Reshaping a minibinder against a shiitake protease inhibitor

The surface this binder covers is mostly loops, with exposed leucine and isoleucine side chains among arginines, glutamates and other polar groups. It belongs to a serine protease inhibitor from Lentinula edodes, the shiitake mushroom. The binder is a helical miniprotein of 79 residues.

Target sequence: SLETGRYLIHNGNNIVSRNLAEDRSLNPKRIVLLEPTDKIQLTWIIEKSGDEYILNNRGAPTAHIEDHVFALLIHQEGATKWSIEAVPRHGRNAYIIKGSDGKGWVAPDKAGEQIIYRTLIVGPSEPPTFPLNQVFQIIKLE

Starting binder: MTEAEKAEKGRRARAFFLKYETFLREKYKDDKDAIKMLDYIRKYLEQGNDKRLVNLLGQFVMDGFAEDVPEEEYAFLLQ

A model of the two together, with the target as the first chain:
Amino acid sequence: SLETGRYLIHNGNNIVSRNLAEDRSLNPKRIVLLEPTDKIQLTWIIEKSGDEYILNNRGAPTAHIEDHVFALLIHQEGATKWSIEAVPRHGRNAYIIKGSDGKGWVAPDKAGEQIIYRTLIVGPSEPPTFPLNQVFQIIKLE
Amino acid sequence: MTEAEKAEKGRRARAFFLKYETFLREKYKDDKDAIKMLDYIRKYLEQGNDKRLVNLLGQFVMDGFAEDVPEEEYAFLLQ
């Protein structure tokens, strides 16, 4: 399981983070895929809470709102407590990020688009495998 | 961060806001987003909620609203 600490989150070659170009409102901020760049190393603070986790990006914990993942600047009592399950058949540091009712994080098809929250597909094997758009690399920073 | 480091950052955030609140409210009096942020920052200060105070004040700075304040005053909020 993950410890409380600082992490990077990726899907494929893309970074998972808040967008750098956000409006200046207090509205929830989108969690998106970003293409890699030398200028941006956006880190997450993951807080372990029992068997669940709070995922914070730039000090804002995340939540699902309808079918997407956002970071909350206010009303943070509504933050989602995520379940994070290792899926080592997909490699070292490979994980599924789950909410409730079989739903979880799904990477969109294109960089620039928002992380989706929807019912996860589970492969039939033992242990199961998953479509790659549901598998995230969560890498601890030292 | 250690608990001591978190407490110090909270103390500095409270000191910063108390020092600059009036100036910032006047500067941004016609900016609805800035004023709403300042209202929530004031609310968290009054509640003693240093975690949310530090986070939202940091967001305020990252959004560029502290551009007329010397950088050394808010640099601690940027990590």

At the start, the binder's helix 2 lies against target R24, S25, L26 and I74. Helix 3 reaches target R18, R24, G59 and L73 and forms salt bridges with target E47 and E77. Each variant is built on the best design so far, the incumbent, and compared with it, and every replacement is in the binder. All structures and binding effects here are predicted rather than measured.

Q: What does G64E do? This loop glycine only grazes target R24.

A: Predicted binding is reduced, and the model cannot place the variant reliably. Glutamate might seem a good partner for arginine, but the loop may need a backbone shape that glycine adopts more easily.

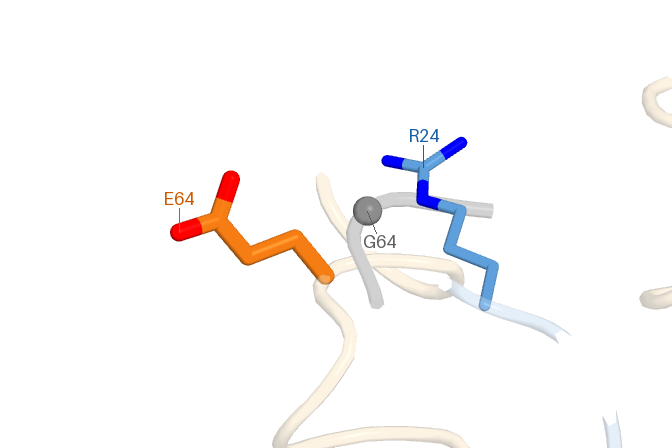
G64E beside target R24, with the old residue in gray, the new one in orange and the target in blue. The close-ups each come from a single predicted structure, whose polar contacts are dashed; the text counts only contacts that most of the models share.

Q: How does Y40L+L56I+F65Q fare? Y40 on helix 2 rests against target L26 and I74, L56 on helix 3 brushes target L26 and L73, and the loop residue F65 lies on target R24.

A: It underperforms badly in silico, with no dependable binding position. Losing two aromatic rings probably removes useful packing, though the blame cannot be assigned to any one replacement.

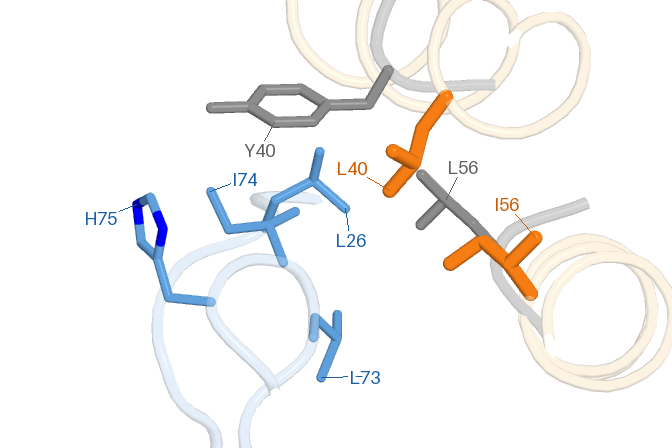
Y40L and L56I with target L26, L73, I74 and H75.

Q: What about Y44A, on helix 2, where the tyrosine makes light contact with target I74 and H75?

A: The variant is far less likely to bind, by the model, which finds no convincing complex. Such light contacts hardly explain so large a loss. The ring may also support the binder's own helix packing.

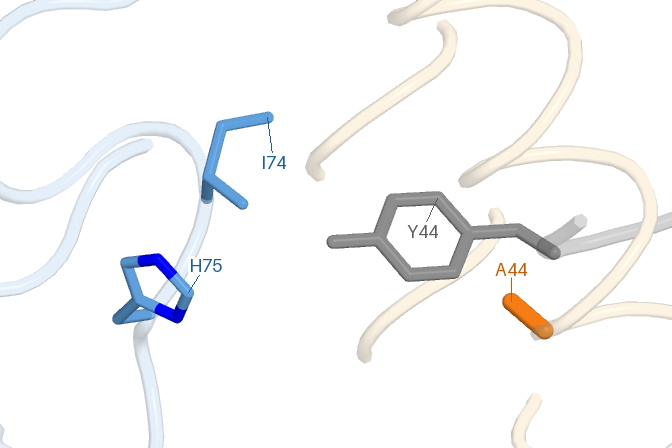
Y44A next to target I74 and H75.

Q: What follows from D33Y+Y40F+M62Q? On helix 2, D33 meets target R24 and S25, and Y40 meets target L26 and I74. M62 on helix 3 just reaches target R58.

A: Predicted binding is sharply reduced, and the docking is uncertain. Added bulk at binder position 33 or the missing hydroxyl at 40 could be responsible, but this variant does not separate them.

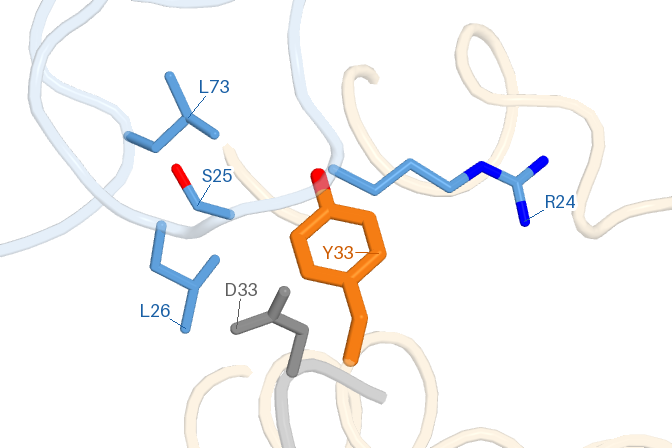
D33Y with target R24, S25, L26 and L73.

Q: And F17L+K36Q+I41A? K36 on helix 2 leans on target L26, while F17 on helix 1 and I41 on helix 2 have no lasting contact with the target.

A: Predicted binding is essentially unchanged, so the starting design remains the incumbent. Q36 still meets target L26, and the other two positions stay out of the interface. That contact apparently does not require lysine's charge.

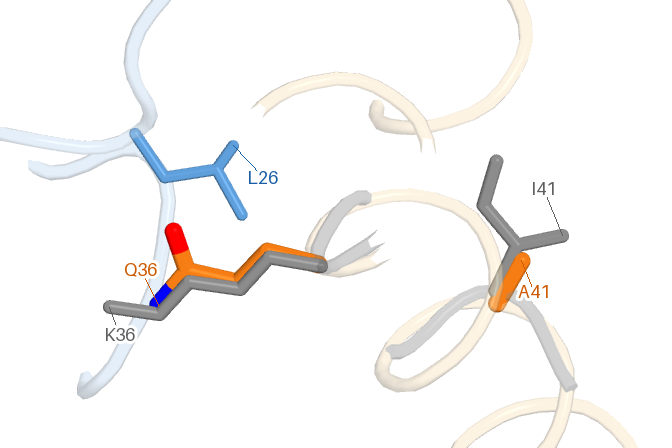
K36Q and I41A, shown with target L26.

Q: What happens with Y40S+F65L? The tyrosine covers target L26 and I74, and the phenylalanine sits against target R24.

A: This is expected to be a much weaker binder, and its placement is unresolved. Changing these two rings together has now been costly twice, which suggests that at least one supplies surface the smaller side chains cannot.

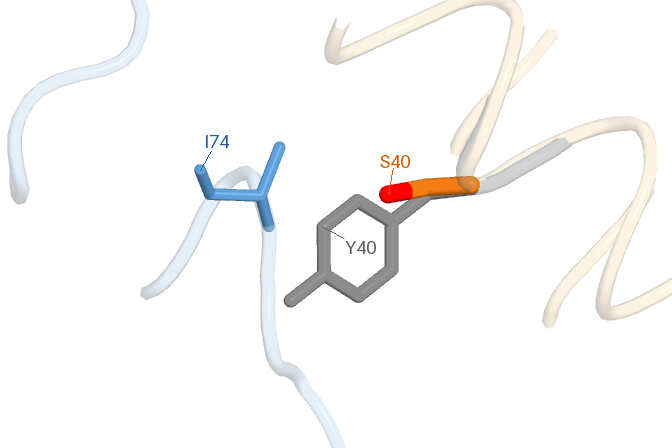
Y40S near target I74, with the old binder overlaid on the new pose.

Q: How does Y44F+N55S compare? Y44 skims target I74 and H75, and N55 on helix 3 rests on target G59 and hydrogen bonds to its backbone.

A: It performs about equally in silico and is not kept. S55 retains the backbone bond and adds one to target Q76, while F44 still skims target I74. Binder L56 and M62 settle against target I74 and R58 respectively, but binder D33 leaves target R24 and S25. Set beside Y44A, this suggests that the ring at 44 matters more than its hydroxyl.

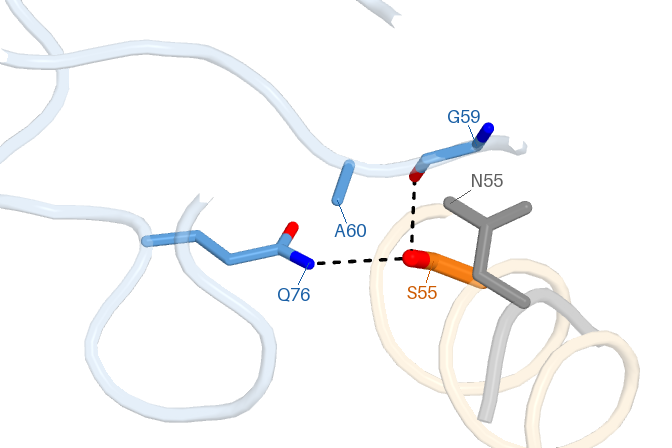
N55S among target G59, A60 and Q76.

Q: What is the effect of D33T+R52N+D63Y? D33 touches target R24 and S25. On helix 3, R52 forms a salt bridge with target E77, and D63 lies against target R24, bonding to it through its own backbone.

A: Predicted binding is reduced, and the binder shifts. T33 only grazes target R24 and L26, N52 rests on target Q76, and Y63 meets target R24 and bonds to the backbone of target S25. Despite gains elsewhere, binder Y40 comes off target L26. That loss and the missing salt bridge may outweigh the new contacts.

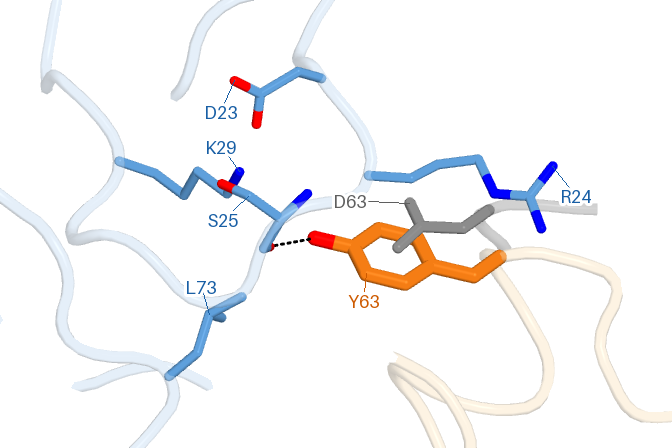
D63Y with target D23, R24, S25, K29 and L73.

Q: What does R52Q+Q59N do? R52 pairs with target E77, and Q59, also on helix 3, hydrogen bonds to target R18 and touches target L73.

A: It outperforms the starting design in silico and becomes the incumbent. Q52 hydrogen bonds to target E77 and the backbone of target Q76, and N59 keeps both old partners. Binder Y44 gains a bond to the backbone of target H75, binder N55 bonds to target Q76, and binder M62 closes on target R58, although binder D63 loses its packing with target R24. The shorter side chains may together let the helices seat more closely.

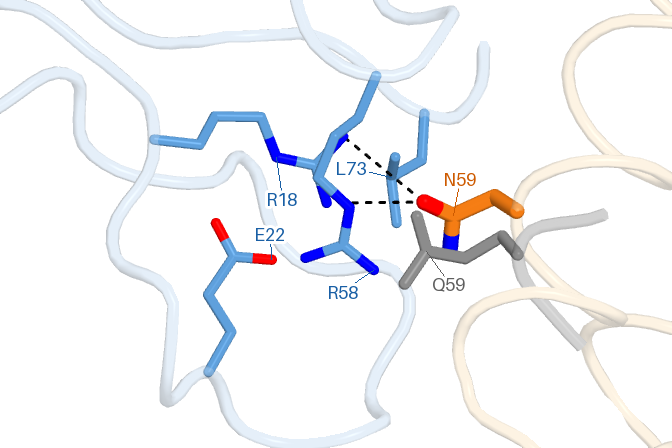
Q59N with target R18, E22, R58 and L73.

Q: How does K36E+M37H+D63F fare? K36 and M37 on helix 2 both contact target L26. In the incumbent, D63 has a salt bridge with target R58 as well as its backbone bond to target R24.

A: Predicted binding is greatly improved, and all three replacements carry forward. E36 and H37 stay on target L26, and H37 adds a hydrogen bond to the backbone of target R24. F63 keeps its backbone bond and lies against target R24 and L73. The added nonpolar packing and hydrogen bond plausibly more than repay the lost salt bridge, though their shares are unknown.

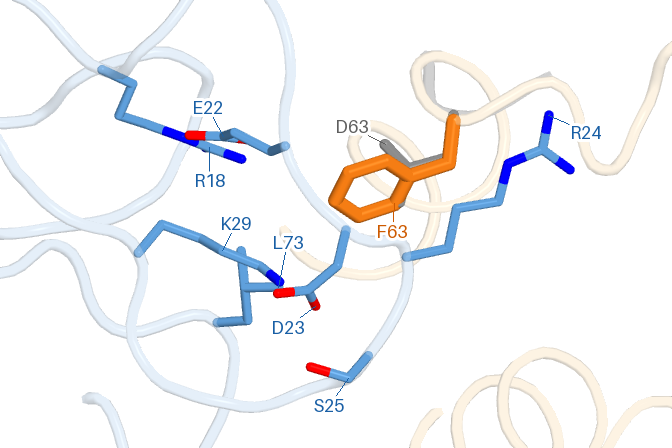
D63F and nearby target residues, including R18, R24, S25 and L73.

Q: What about I41A alone? This helix 2 isoleucine has no persistent target contact.

A: The variant is slightly more likely to bind, by the model, and takes over as incumbent. A41 also stays clear of the target, and binder L56 loses its packing against target I74. The contacts do not explain the small gain.

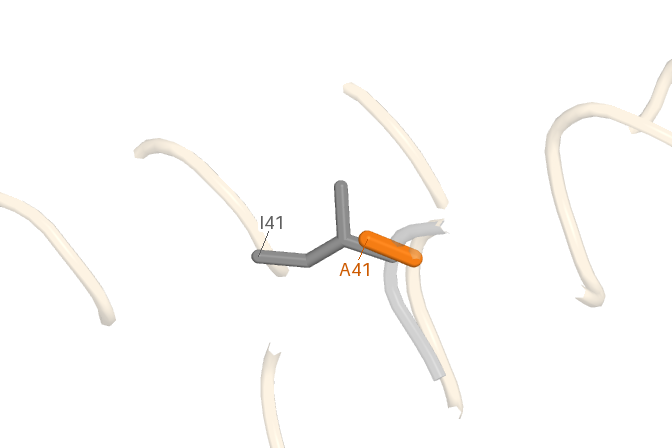
I41A, with no target residue near enough to draw.

Q: What happens with Y40Q+Y44V+K51E? Y40 now spans target L26, I74 and H75 and hydrogen bonds to that histidine, whose backbone bonds to binder Y44. K51 on helix 3 forms a salt bridge with target E47.

A: Predicted binding is greatly reduced. Q40 keeps target L26 and I74 but loses H75, V44 makes no stable contact, and E51 puts a negative charge beside target E47. Binder K6 picks up a salt bridge to that glutamate, while binder D33 and Q52 give up some contact. Repulsion and the missing rings probably both contribute.

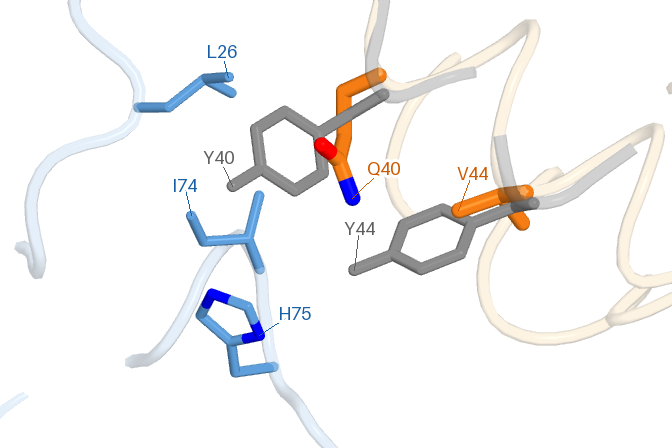
Y40Q and Y44V opposite target L26, I74 and H75.

Q: And E36L+Y40N+Q52K? E36 touches target L26, Y40 covers target L26, I74 and H75, and Q52 bonds to target Q76 and E77.

A: The model rates it far less likely to bind and gives no trustworthy arrangement. The result fits the other variants that replace Y40, though each carries additional replacements.

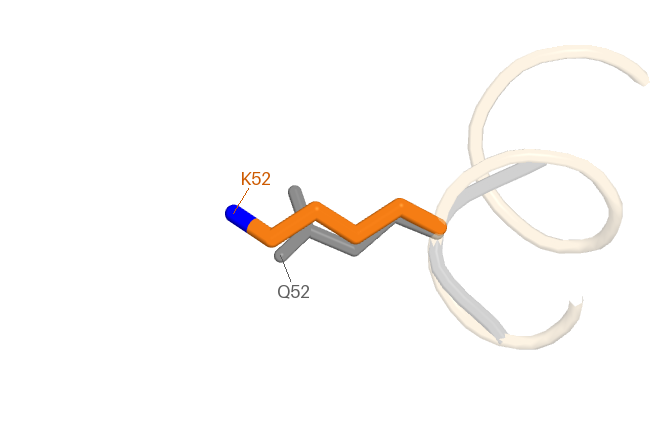
Q52K, with the old binder overlaid on the new pose and no target residue within drawing range.

Q: What does E36V do, at a glutamate that rests on target L26?

A: It is expected to be a weaker binder. V36 still touches that leucine, but binder D31 loses a salt bridge with target R24, and binder Y40 loses packing against target H75. Valine suits helices less well than lysine, glutamine or glutamate, so it may disturb helix 2.

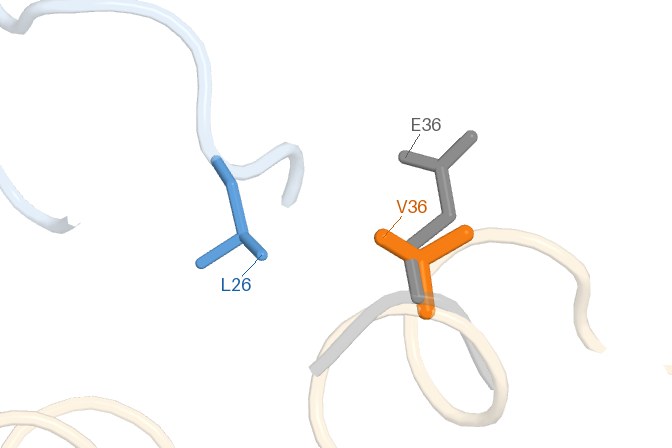
E36V beside target L26.

Q: How does M62Q compare on its own? The methionine lies along target R58.

A: Predicted binding is about the same, and the incumbent stays. Q62 hydrogen bonds to the same arginine, apparently an even trade for methionine's packing.

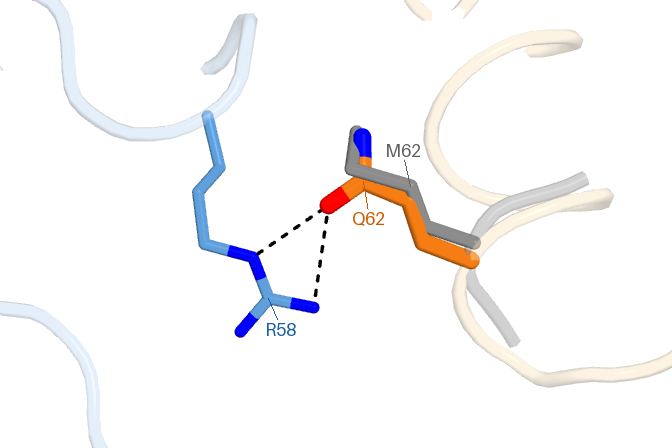
M62Q beside target R58.

Q: What follows from N55K+N59Y? N55 bonds to target Q76 and the backbone of target G59. N59 bonds to target R18 and the backbone of target R58, and touches target L73.

A: The variant underperforms in silico. K55 keeps only the bond to target Q76, while Y59 contacts target G59, L73 and Q76 and drops both arginines. The bond from binder Y44 to target H75 and the salt bridge from binder K51 to target E47 also disappear. The larger side chains probably disrupt a close-fitting polar network.

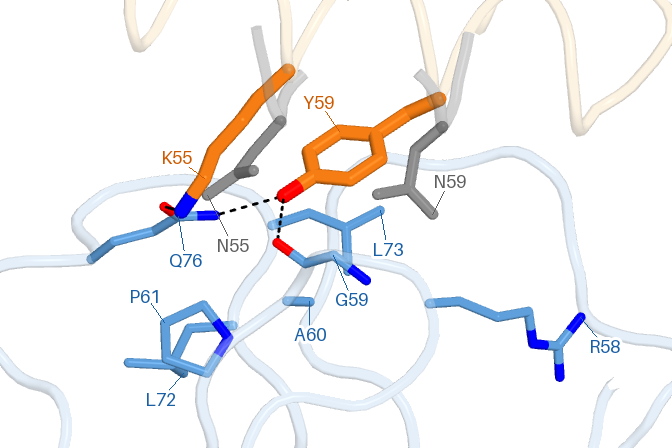
N59Y and N55K among target residues including R58, G59, L73 and Q76.

Q: What is the effect of N59D+M62L? N59 hydrogen bonds to target R18 and the backbone of target R58, and M62 rests against the latter.

A: Predicted binding is sharply reduced, so the incumbent stands. D59 forms salt bridges with both arginines and still touches target L73, and L62 stays on target R58, so the contacts do not account for the loss. One possibility is that stripping water from aspartate costs more than the salt bridges return.

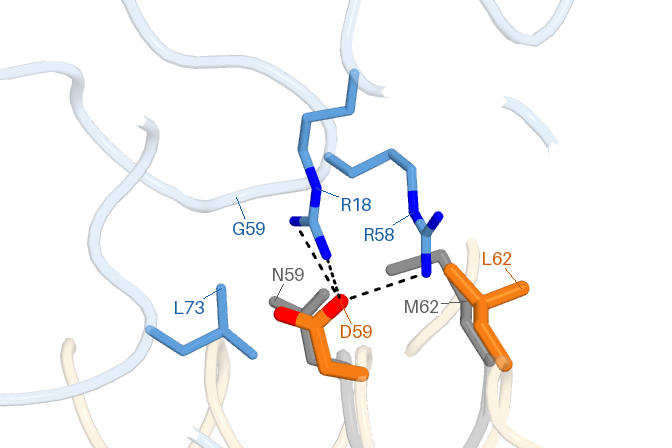
N59D and M62L with target R18, R58, G59 and L73.

The best design overall is K36E+M37H+I41A+R52Q+Q59N+D63F. It has a confidently modelled interface and is expected to be a much stronger binder than the starting design.

Final binder: MTEAEKAEKGRRARAFFLKYETFLREKYKDDKDAIEHLDYARKYLEQGNDKQLVNLLGNFVMFGFAEDVPEEEYAFLLQ

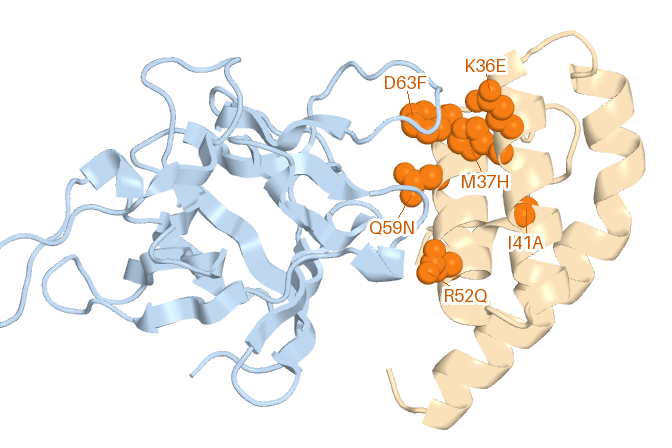
The final complex, with the target in pale blue, the binder in pale orange and the side chains that differ from the start as orange spheres.

The predictions favor a binder that lays aromatic rings over this target's exposed nonpolar side chains and hydrogen bonds to its loop backbones. On helix 2, that means tyrosine at 40 over target L26, I74 and H75, and a ring at 44. Around target R24, the favored binder combination is H37, F63 and F65, with D31 supplying a salt bridge and E36 resting on neighboring target L26. Helix 3 does best with neutral amides, Q52, N55 and N59, and with K51 opposite target E47. Binder position 62 accepts methionine or glutamine, and alanine at 41 offers a slight predicted benefit.

The predictions argue against glutamate at binder position 64, alanine at 44 and valine at 36, each tested alone. They also disfavor combinations that remove Y40 or F65, put an acid at 51, enlarge 55 and 59, or pair aspartate at 59 with leucine at 62, even when new salt bridges appear.